The target was the B5 domain of the phenylalanine--tRNA ligase beta subunit from Geobacillus kaustophilus, and the binder was an antibody Fv. Every structure and outcome here was predicted, and none rests on a binding measurement.

Target sequence: QDSVVVTVTLERINGVLGTAMSKEEVAAILSNLQFPFTEDNGTFTIHVPSRRRDIAIEEDIIEEVARLYGYDRLPA

Starting binder: VH: EVQLQQSGPELVKPGASVKVSCKASGYTFTRFVLYWVKQNHGESLEWIAYINVGDGKTFYNQKFQGKATVTLDKSSSTAFMHLNSLTSEDSAVYYCARMFMALDFWGQGTLVTVSA VL: QAVVTQESALTTSPGETVTLTCRSSTGAVTRSNYVNWVQEKPDHLFSGLIGVANKRVPGVPARFSGSLTGDKAVLTITGAQTEDEAIYFCALLFGNGIVFGGGTKLTVL

Computed backbone of the complex, before any changes:
């Protein structure tokens, strides 16, 4: 089976990145990635499509969120 | 331009308390995490605490639990760190630093000297 | 608590490539440690160089790069300049907290 499920919390994402994103902001990013997910009490359960075999663990999700949130989109 | 401006040096006696301030400018204060860091005499750095400014959640290094308390005044874009029951081991330079992908911008440091 | 170890001092010359290393007492340094590199110049002037996914902080010169090599994190300065004389700290994330290395004093002569 090539299906990959990654679980990560809002608190973990914000803690690593130093951001104050809402769960709605993270959900919007996951939707833009076309990653199916469920969210319960700040915990995202993410079903990574087979087209993204490079994404398998928490670190991969956090790096994708960082890329779409955009280091370049905020004042230095 | 991002800046973190800290309060000036403190010379205090053992047993006293001190409150260090960190005023942020040049960015949206409430969108990021702020760290407090201690620099000891041997140049070593220790994290003390961090606060998610947006929701007020604060996380402490267990070593500093009960020693340090971090608070915010969002209207002035200022974070505070209160250190209590000071001893000579608390003499250090203390920094605030913004976390956004990296510990990118740091305050200038606040020297705290505890001397009898 | 984890101990993070760096070289205490290194000396290089302008134009040389120098590598600074960062090791963890708990095992190999991995992506889960979200390595940070920070520069301290004289008079306690701290600034960030490298953060999550080894991405340079905006404005940091391209000669600075971070990587994970073997069991350690590495900061590489390709073509060191005299203004790079500073103390360099790495920081590793463990759970909810970070641990700084002891710092490497880089002298550029």
């Amino acid at each position: 089976q090539d299906s990959v499920v990654v679980t990560v919390t809002l608190e973990r994402i914000n803690g690593v990145l130093g951001t104050a994103m809402s769960k709605e902001e993270v959900a919007a990013i996951l939707s833009n990635l076309q990653f199916p997910f469920t969210e319960d009490n700040g915990t995202f359960t993410i079903h990574v499509p087979s087209r993204r075999r490079d994404i398998a663990i928490e670190e991969d999700i956090i790096e994708e969120v960082a890329r779409l949130y955009g280091y370049d989109r905020l004042p230095a | 331009e991002v800046q973190l401006q800290q309060s000036g040096p403190e010379l205090v006696k053992p047993g006293a308390s001190v409150k260090v301030s960190c005023k942020a400018s040049g960015y949206t204060f409430t969108r990021f995490v702020l760290y407090w860091v201690k620099q000891n005499h041997g140049e070593s750095l220790e994290w003390i605490a961090y606060i998610n400014v947006g929701d007020g959640k604060t996380f402490y290094n267990q070593k500093f639990q009960g020693k340090a308390t971090v608070t915010l005044d969002k209207s002035s874009s200022t974070a505070f760190m209160h250190l209590n029951s000071l001893t000579s081991e608390d003499s250090a330079v203390y920094y605030c630093a913004r976390m956004f992908m990296a510990l990118d911008f740091w305050g200038q440091g606040t020297l705290v000297t505890v001397s009898a | 608590q984890a101990v993070v170890t760096q070289e205490s001092a290194l000396t290089t010359s302008p134009g040389e490539t120098v590598t600074l290393t960062c090791r963890s007492s708990t095992g190999a340094v991995t992506r889960s440690n979200y390595v940070n590199w920070v520069q301290e110049k004289p008079d306690h002037l701290f600034s960030g160089l490298i953060g999550v996914a080894n991405k340079r902080v905006p404005g940091v010169p391209a000669r600075f790069s971070g990587s994970l090599t073997g069991d350690k994190a590495v900061l590489t300065i390709t073509g060191a300049q005299t203004e790079d004389e500073a103390i360099y700290f790495c920081a590793l994330l463990f759970g909810n907290g970070i641990v700084f290395g002891g710092g490497t004093k880089l002298t550029v002569l």

The site was largely helical. It took in target residues E11 to A20, ending in a short loop, along with E25 and a stretch from I57 to G70 that included the acidic E58, E59, D60 and E63. Residues are numbered sequentially along each chain, not by an antibody numbering scheme.

In the first design, light-chain L93P was predicted to make the binder less sticky toward the target than the starting sequence. The leucine, in CDR-L3, had only grazed target R12 and V16. With proline, the complex could not be modelled reliably, so the new contacts were unknown. Proline restricts the backbone and lacks an amide hydrogen, which may have disturbed the loop.

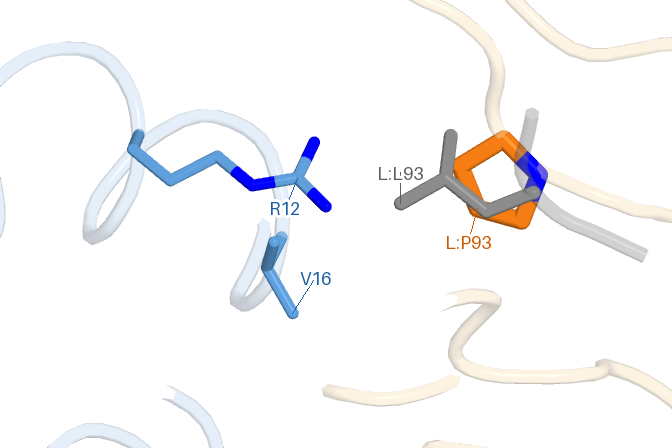
Light-chain L93P near target R12 and V16, with the old side chain in gray, the new one in orange and target residues in blue. These views use one predicted model apiece and draw its polar contacts as dashes; some don't hold up in repeat predictions, and the text doesn't count them.

In the heavy-chain R31K + light-chain L93Y variant, the predicted hold on the target was weaker. Heavy-chain R31, in CDR-H1, had made a salt bridge with target E25, a hydrogen bond to Y69 and a backbone hydrogen bond with A20. Lysine keeps the charge but offers fewer hydrogen-bonding options, while tyrosine is bulkier than the leucine it replaced. No dependable structure emerged, and neither mutation could be blamed alone.

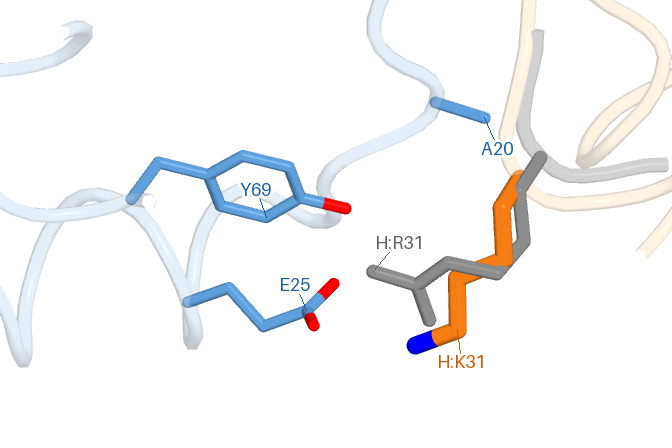
Heavy-chain R31K with target A20, E25 and Y69.

After light-chain R31T + Y34G, the binder was expected to hold the target far more loosely than the starting design did. Both positions lay in CDR-L1. The arginine had rested against target E59 and formed salt bridges with D60 and E63, and the tyrosine had covered target V16, E59 and I62. The new binding geometry was uncertain, but removing both a complementary charge and a broad ring plausibly explained the drop.

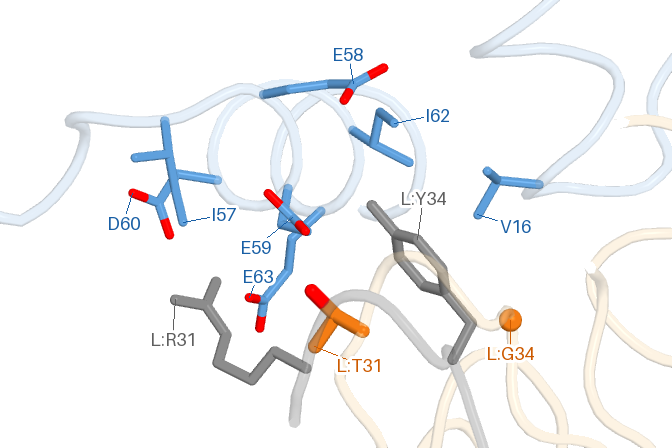
Light-chain R31T + Y34G with target V16, E59, D60, I62 and E63.

Light-chain V52L rendered the binder stickier in the prediction. This CDR-L2 position touched target L17 both before and after, while light-chain A53 lost its contact with target E63. The longer leucine may have fitted the hydrophobic surface more closely, although no new partner appeared to confirm that. This became the best design so far, and V52L was carried forward.

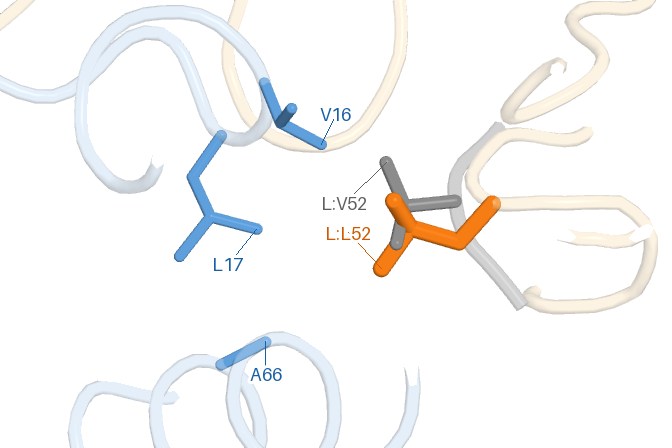
Light-chain V52L with target V16, L17 and A66.

With light-chain R31S, the computed hold was much weaker than that of the best design so far. Serine stayed against target E59 and hydrogen-bonded to it, but the salt bridges to D60 and E63 were gone. Heavy-chain N52 also lost its hydrogen bond to the target T19 backbone. Together with the earlier threonine, this suggested that a short, neutral side chain was a poor substitute for arginine at the acidic patch.

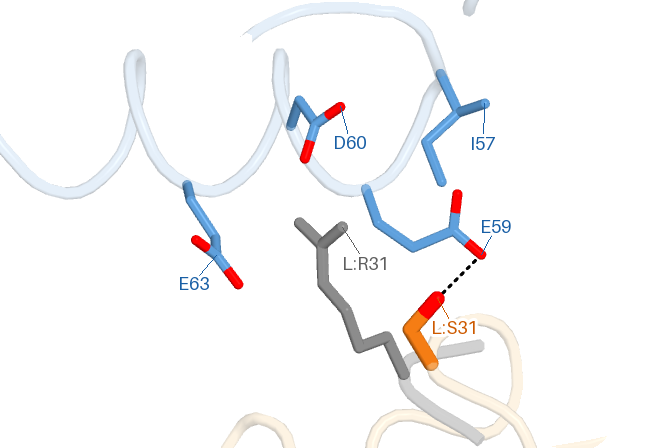
Light-chain R31S with target I57, E59, D60 and E63.

After light-chain L93S, the modelled binder held on far more loosely than the best design so far. Leucine had brushed target R12 and V16, whereas serine brushed only R12. So small a contact change did not explain so large a loss. The leucine may have helped support the binder's own loops.

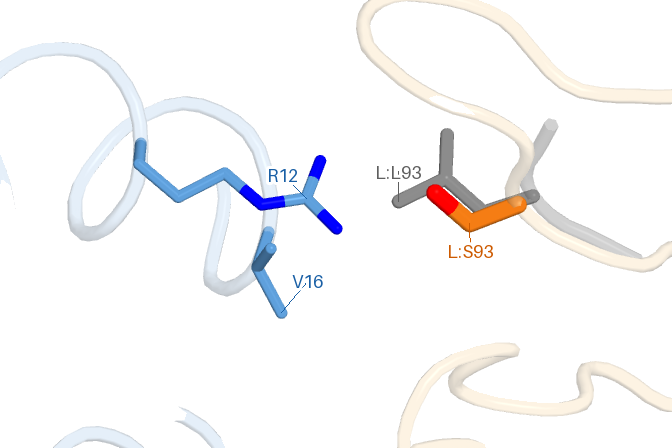
Light-chain L93S with target R12 and V16.

Heavy-chain G54D was predicted to leave the binder less sticky. In CDR-H2, the aspartate made fuller contact with target A20 than glycine had, but neighbouring heavy-chain N52 lost both its contact with A20 and its hydrogen bond to the T19 backbone. The added side chain may have displaced its neighbour, and it brought negative charge toward an already acidic target.

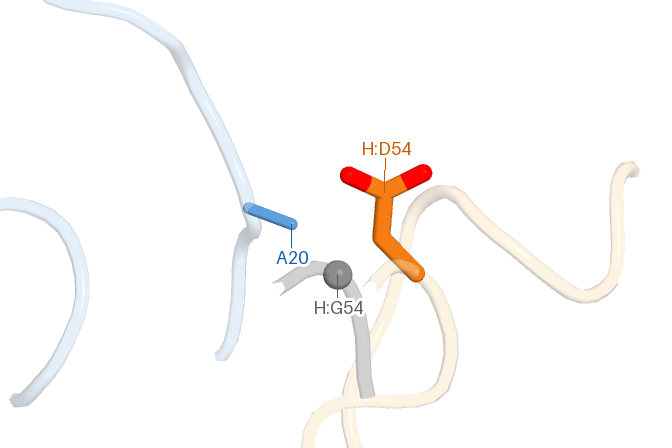
Heavy-chain G54D with target A20.

In the heavy-chain F32Y + light-chain G95E variant, the predicted hold was much weaker. The CDR-H1 ring switched from target L74 to Y69, which heavy-chain R31 now also leaned against. In CDR-L3, glycine's backbone had hydrogen-bonded to target R12, but glutamate found no lasting partner. The bond from heavy-chain N52 to target T19 disappeared too. The paired design could not apportion the loss.

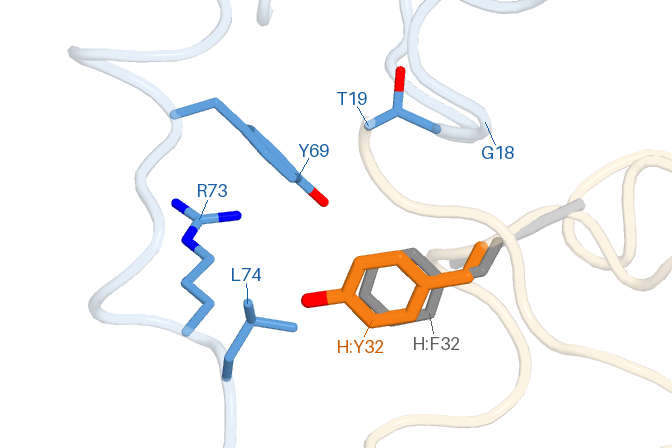
Heavy-chain F32Y with target T19, Y69 and L74.

After heavy-chain F100T + M101F, the binder was computed to grip far more loosely than the best design so far. In CDR-H3, the phenylalanine had lain against target T19, Y69, G70 and L74, while the methionine touched A66 and shared a backbone hydrogen bond with L17. The variant gave no trustworthy arrangement. Shrinking one side chain while making the next bulkier and stiffer probably spoiled the fit.

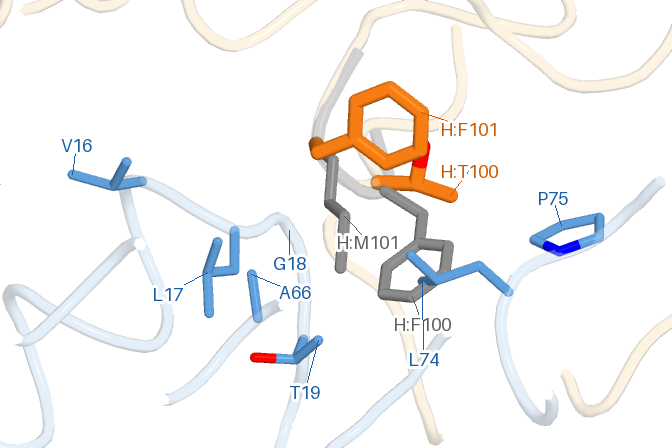
Heavy-chain F100T + M101F with target L17, T19, A66 and L74.

Light-chain G95Y on its own made the binder much less sticky in the model. Like glutamate, tyrosine lost the backbone hydrogen bond to target R12 and made no stable contact in return. Heavy-chain N52 also let go of target T19 and A20, and heavy-chain F100 of L74. Both replacements fitted the idea that CDR-L3 needed glycine's small size or backbone freedom here.

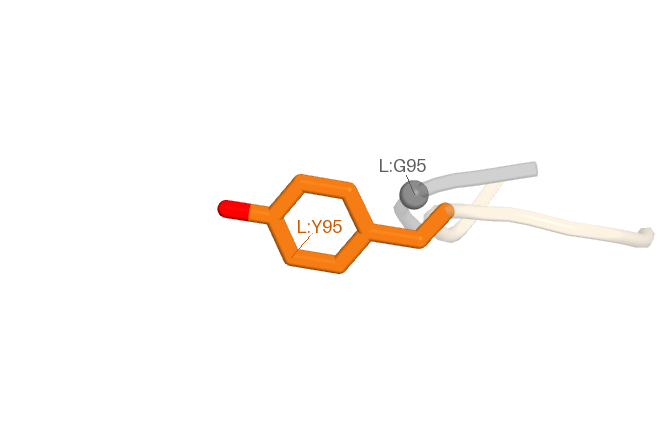
Light-chain G95Y, with no target residue near enough to be drawn.

In the light-chain N96K + I98R variant, the predicted hold was stronger. Neither original CDR-L3 residue had engaged the target consistently. Now lysine formed a salt bridge with target E11, arginine hydrogen-bonded to the V16 backbone, and heavy-chain M99 gained contact with target L17. Long, positive side chains seemed suited to reaching these polar groups, though their separate contributions were unknown. Both mutations joined V52L in the best design so far.

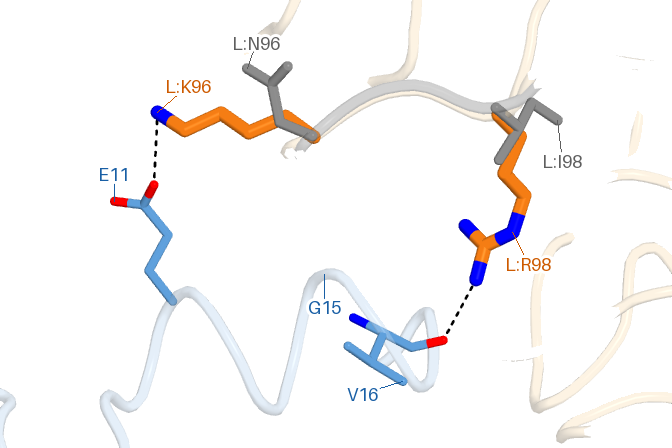
Light-chain N96K + I98R with target E11, G15 and V16.

After heavy-chain F59A, the binder was expected to hold on about as tightly as the best design so far. The phenylalanine had rested against target E11, which alanine did not reach, and light-chain R98 lost its hydrogen bond to target V16. Neither contact appeared essential, and the mutation was not kept.

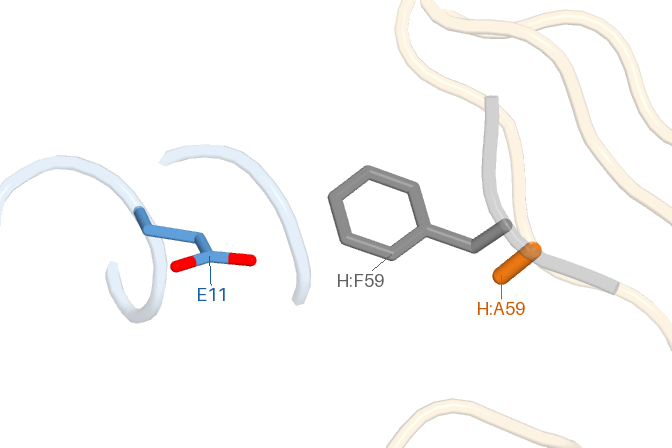
Heavy-chain F59A with target E11.

Heavy-chain M101I + light-chain L93Q lowered the predicted stickiness. Isoleucine preserved the backbone hydrogen bond with target L17, but its side chain met Y71 instead of A66. Glutamine skimmed target R12, G15 and V16, and light-chain S32 gained contact with target E59. Either the branched isoleucine or the polar glutamine could have fitted less well, and the contacts did not settle which.

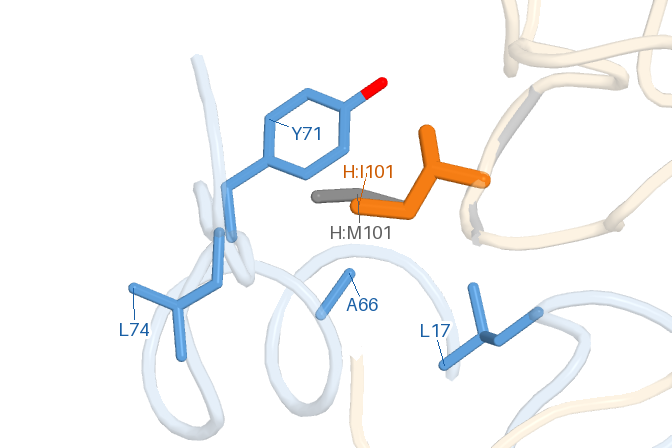
Heavy-chain M101I with target L17, A66, Y71 and L74.

With light-chain L93R, the modelled hold was much weaker. Arginine made more contact than leucine had, lying against target G15 and V16 and hydrogen-bonding to the G15 backbone, but it put a positive charge beside target R12. Repulsion may have added to the cost. Since the neutral replacements had also fared worse, alone or in pairs, the broader inference was that leucine's size and hydrophobicity suited this position.

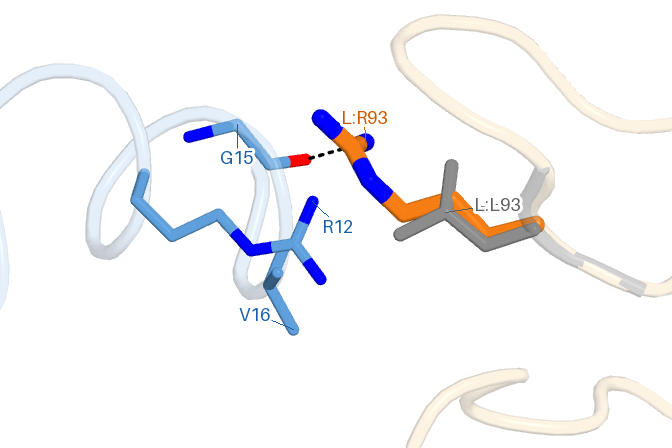
Light-chain L93R with target R12, G15 and V16.

After heavy-chain F100L + light-chain R98P, the binder was predicted to hold on far more loosely than the best design so far. Leucine kept target L74 and reached Y71, including through a backbone hydrogen bond, but gave up the ring's contacts with T19 and Y69. Proline lost the arginine's bond to the target V16 backbone. Elsewhere, heavy-chain F32 and light-chain S32 and P58 gained contacts, while heavy-chain N52 and M99 lost some. The interface appeared to have shifted, and either mutation could have been responsible.

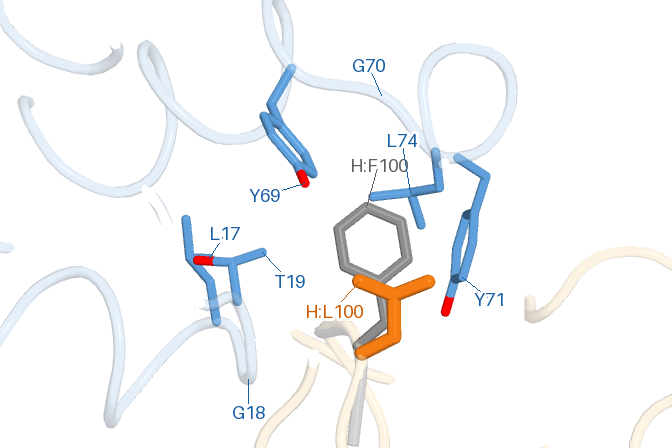
Heavy-chain F100L with target T19, Y69, Y71 and L74.

Heavy-chain V33Y rendered the modelled binder stickier. Valine, in CDR-H1, had touched only target G18. Tyrosine kept the backbone hydrogen bond with G18 and spread over N14, G15, G18 and T19. Glycines leave the backbone exposed, which probably gave the flat ring room to lie close. The bond from heavy-chain N52 to target T19 was lost here too, so it was evidently dispensable. V33Y was added to the best design so far.

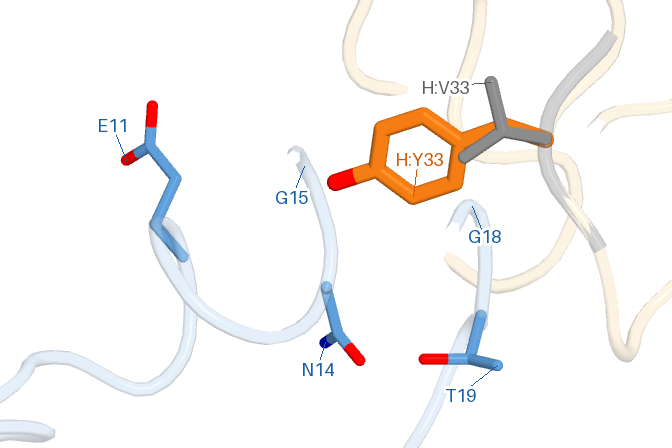
Heavy-chain V33Y with target N14, G15, G18 and T19.

In the heavy-chain K57R variant, the computed hold was essentially unchanged. By this stage the CDR-H2 lysine formed a salt bridge with target E11, and arginine did the same. Either positive side chain seemed to serve, and lysine was retained.

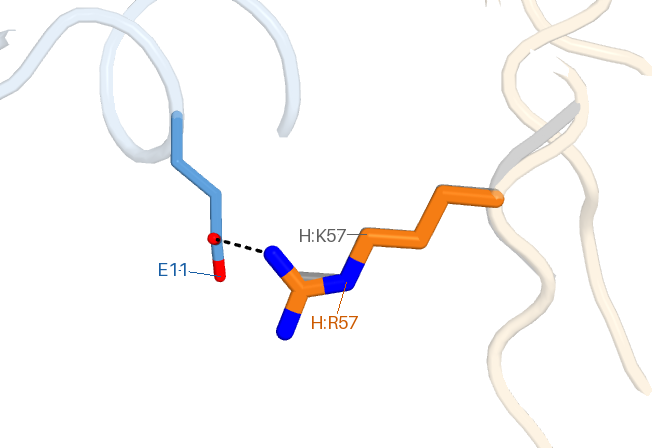
Heavy-chain K57R with target E11.

After heavy-chain N52W, the binder was expected to hold on more loosely than the best design so far. Tryptophan touched target A20, as asparagine had, but heavy-chain K57 lost its salt bridge with target E11 and heavy-chain F59 lost contact with the same residue. The large ring may have pushed CDR-H2 out of position without finding a new partner.

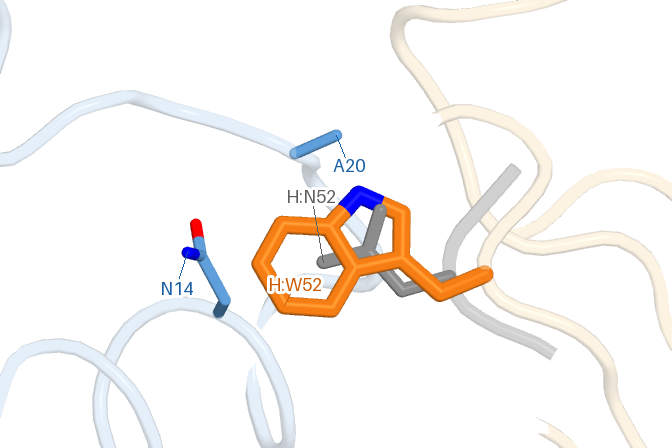
Heavy-chain N52W with target N14 and A20.

The best design overall combined heavy-chain V33Y with light-chain V52L + N96K + I98R. It was predicted to bind far better than the starting design, and its interface was modelled with confidence.

Final binder: VH: EVQLQQSGPELVKPGASVKVSCKASGYTFTRFYLYWVKQNHGESLEWIAYINVGDGKTFYNQKFQGKATVTLDKSSSTAFMHLNSLTSEDSAVYYCARMFMALDFWGQGTLVTVSA VL: QAVVTQESALTTSPGETVTLTCRSSTGAVTRSNYVNWVQEKPDHLFSGLIGLANKRVPGVPARFSGSLTGDKAVLTITGAQTEDEAIYFCALLFGKGRVFGGGTKLTVL

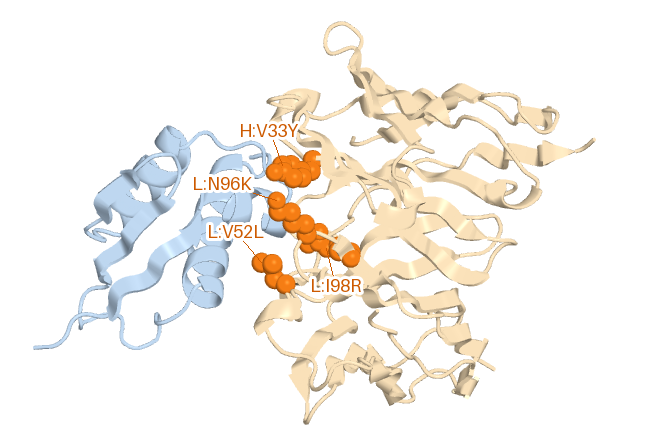
The final complex, with the target in pale blue, the binder in pale orange and the side chains that differ from the start as orange spheres.

Taken together, the predictions favored positive side chains facing the target's acidic residues: light-chain R31 at D60 and E63, heavy-chain R31 at E25, and light-chain K96 with a lysine or arginine at heavy-chain 57 at E11. Light-chain R98, introduced only together with K96, reached the target V16 backbone. Between these charges, the predictions favored close hydrophobic or aromatic cover, with heavy-chain Y33 over target N14, G15, G18 and T19, and light-chain L52 against target L17. Heavy-chain F100 and M101 and light-chain Y34 also lined the interface and looked worth keeping, although they were changed only in paired designs. Backbone hydrogen bonds with target L17, G18 and A20 ran through the heavy-chain side of the site.

The predictions disfavored shortening and neutralizing light-chain R31, replacing light-chain L93 or G95, and placing tryptophan at heavy-chain 52 or aspartate at heavy-chain 54. Extra contact helped only where the side chain appeared to fit the available space and the local charge.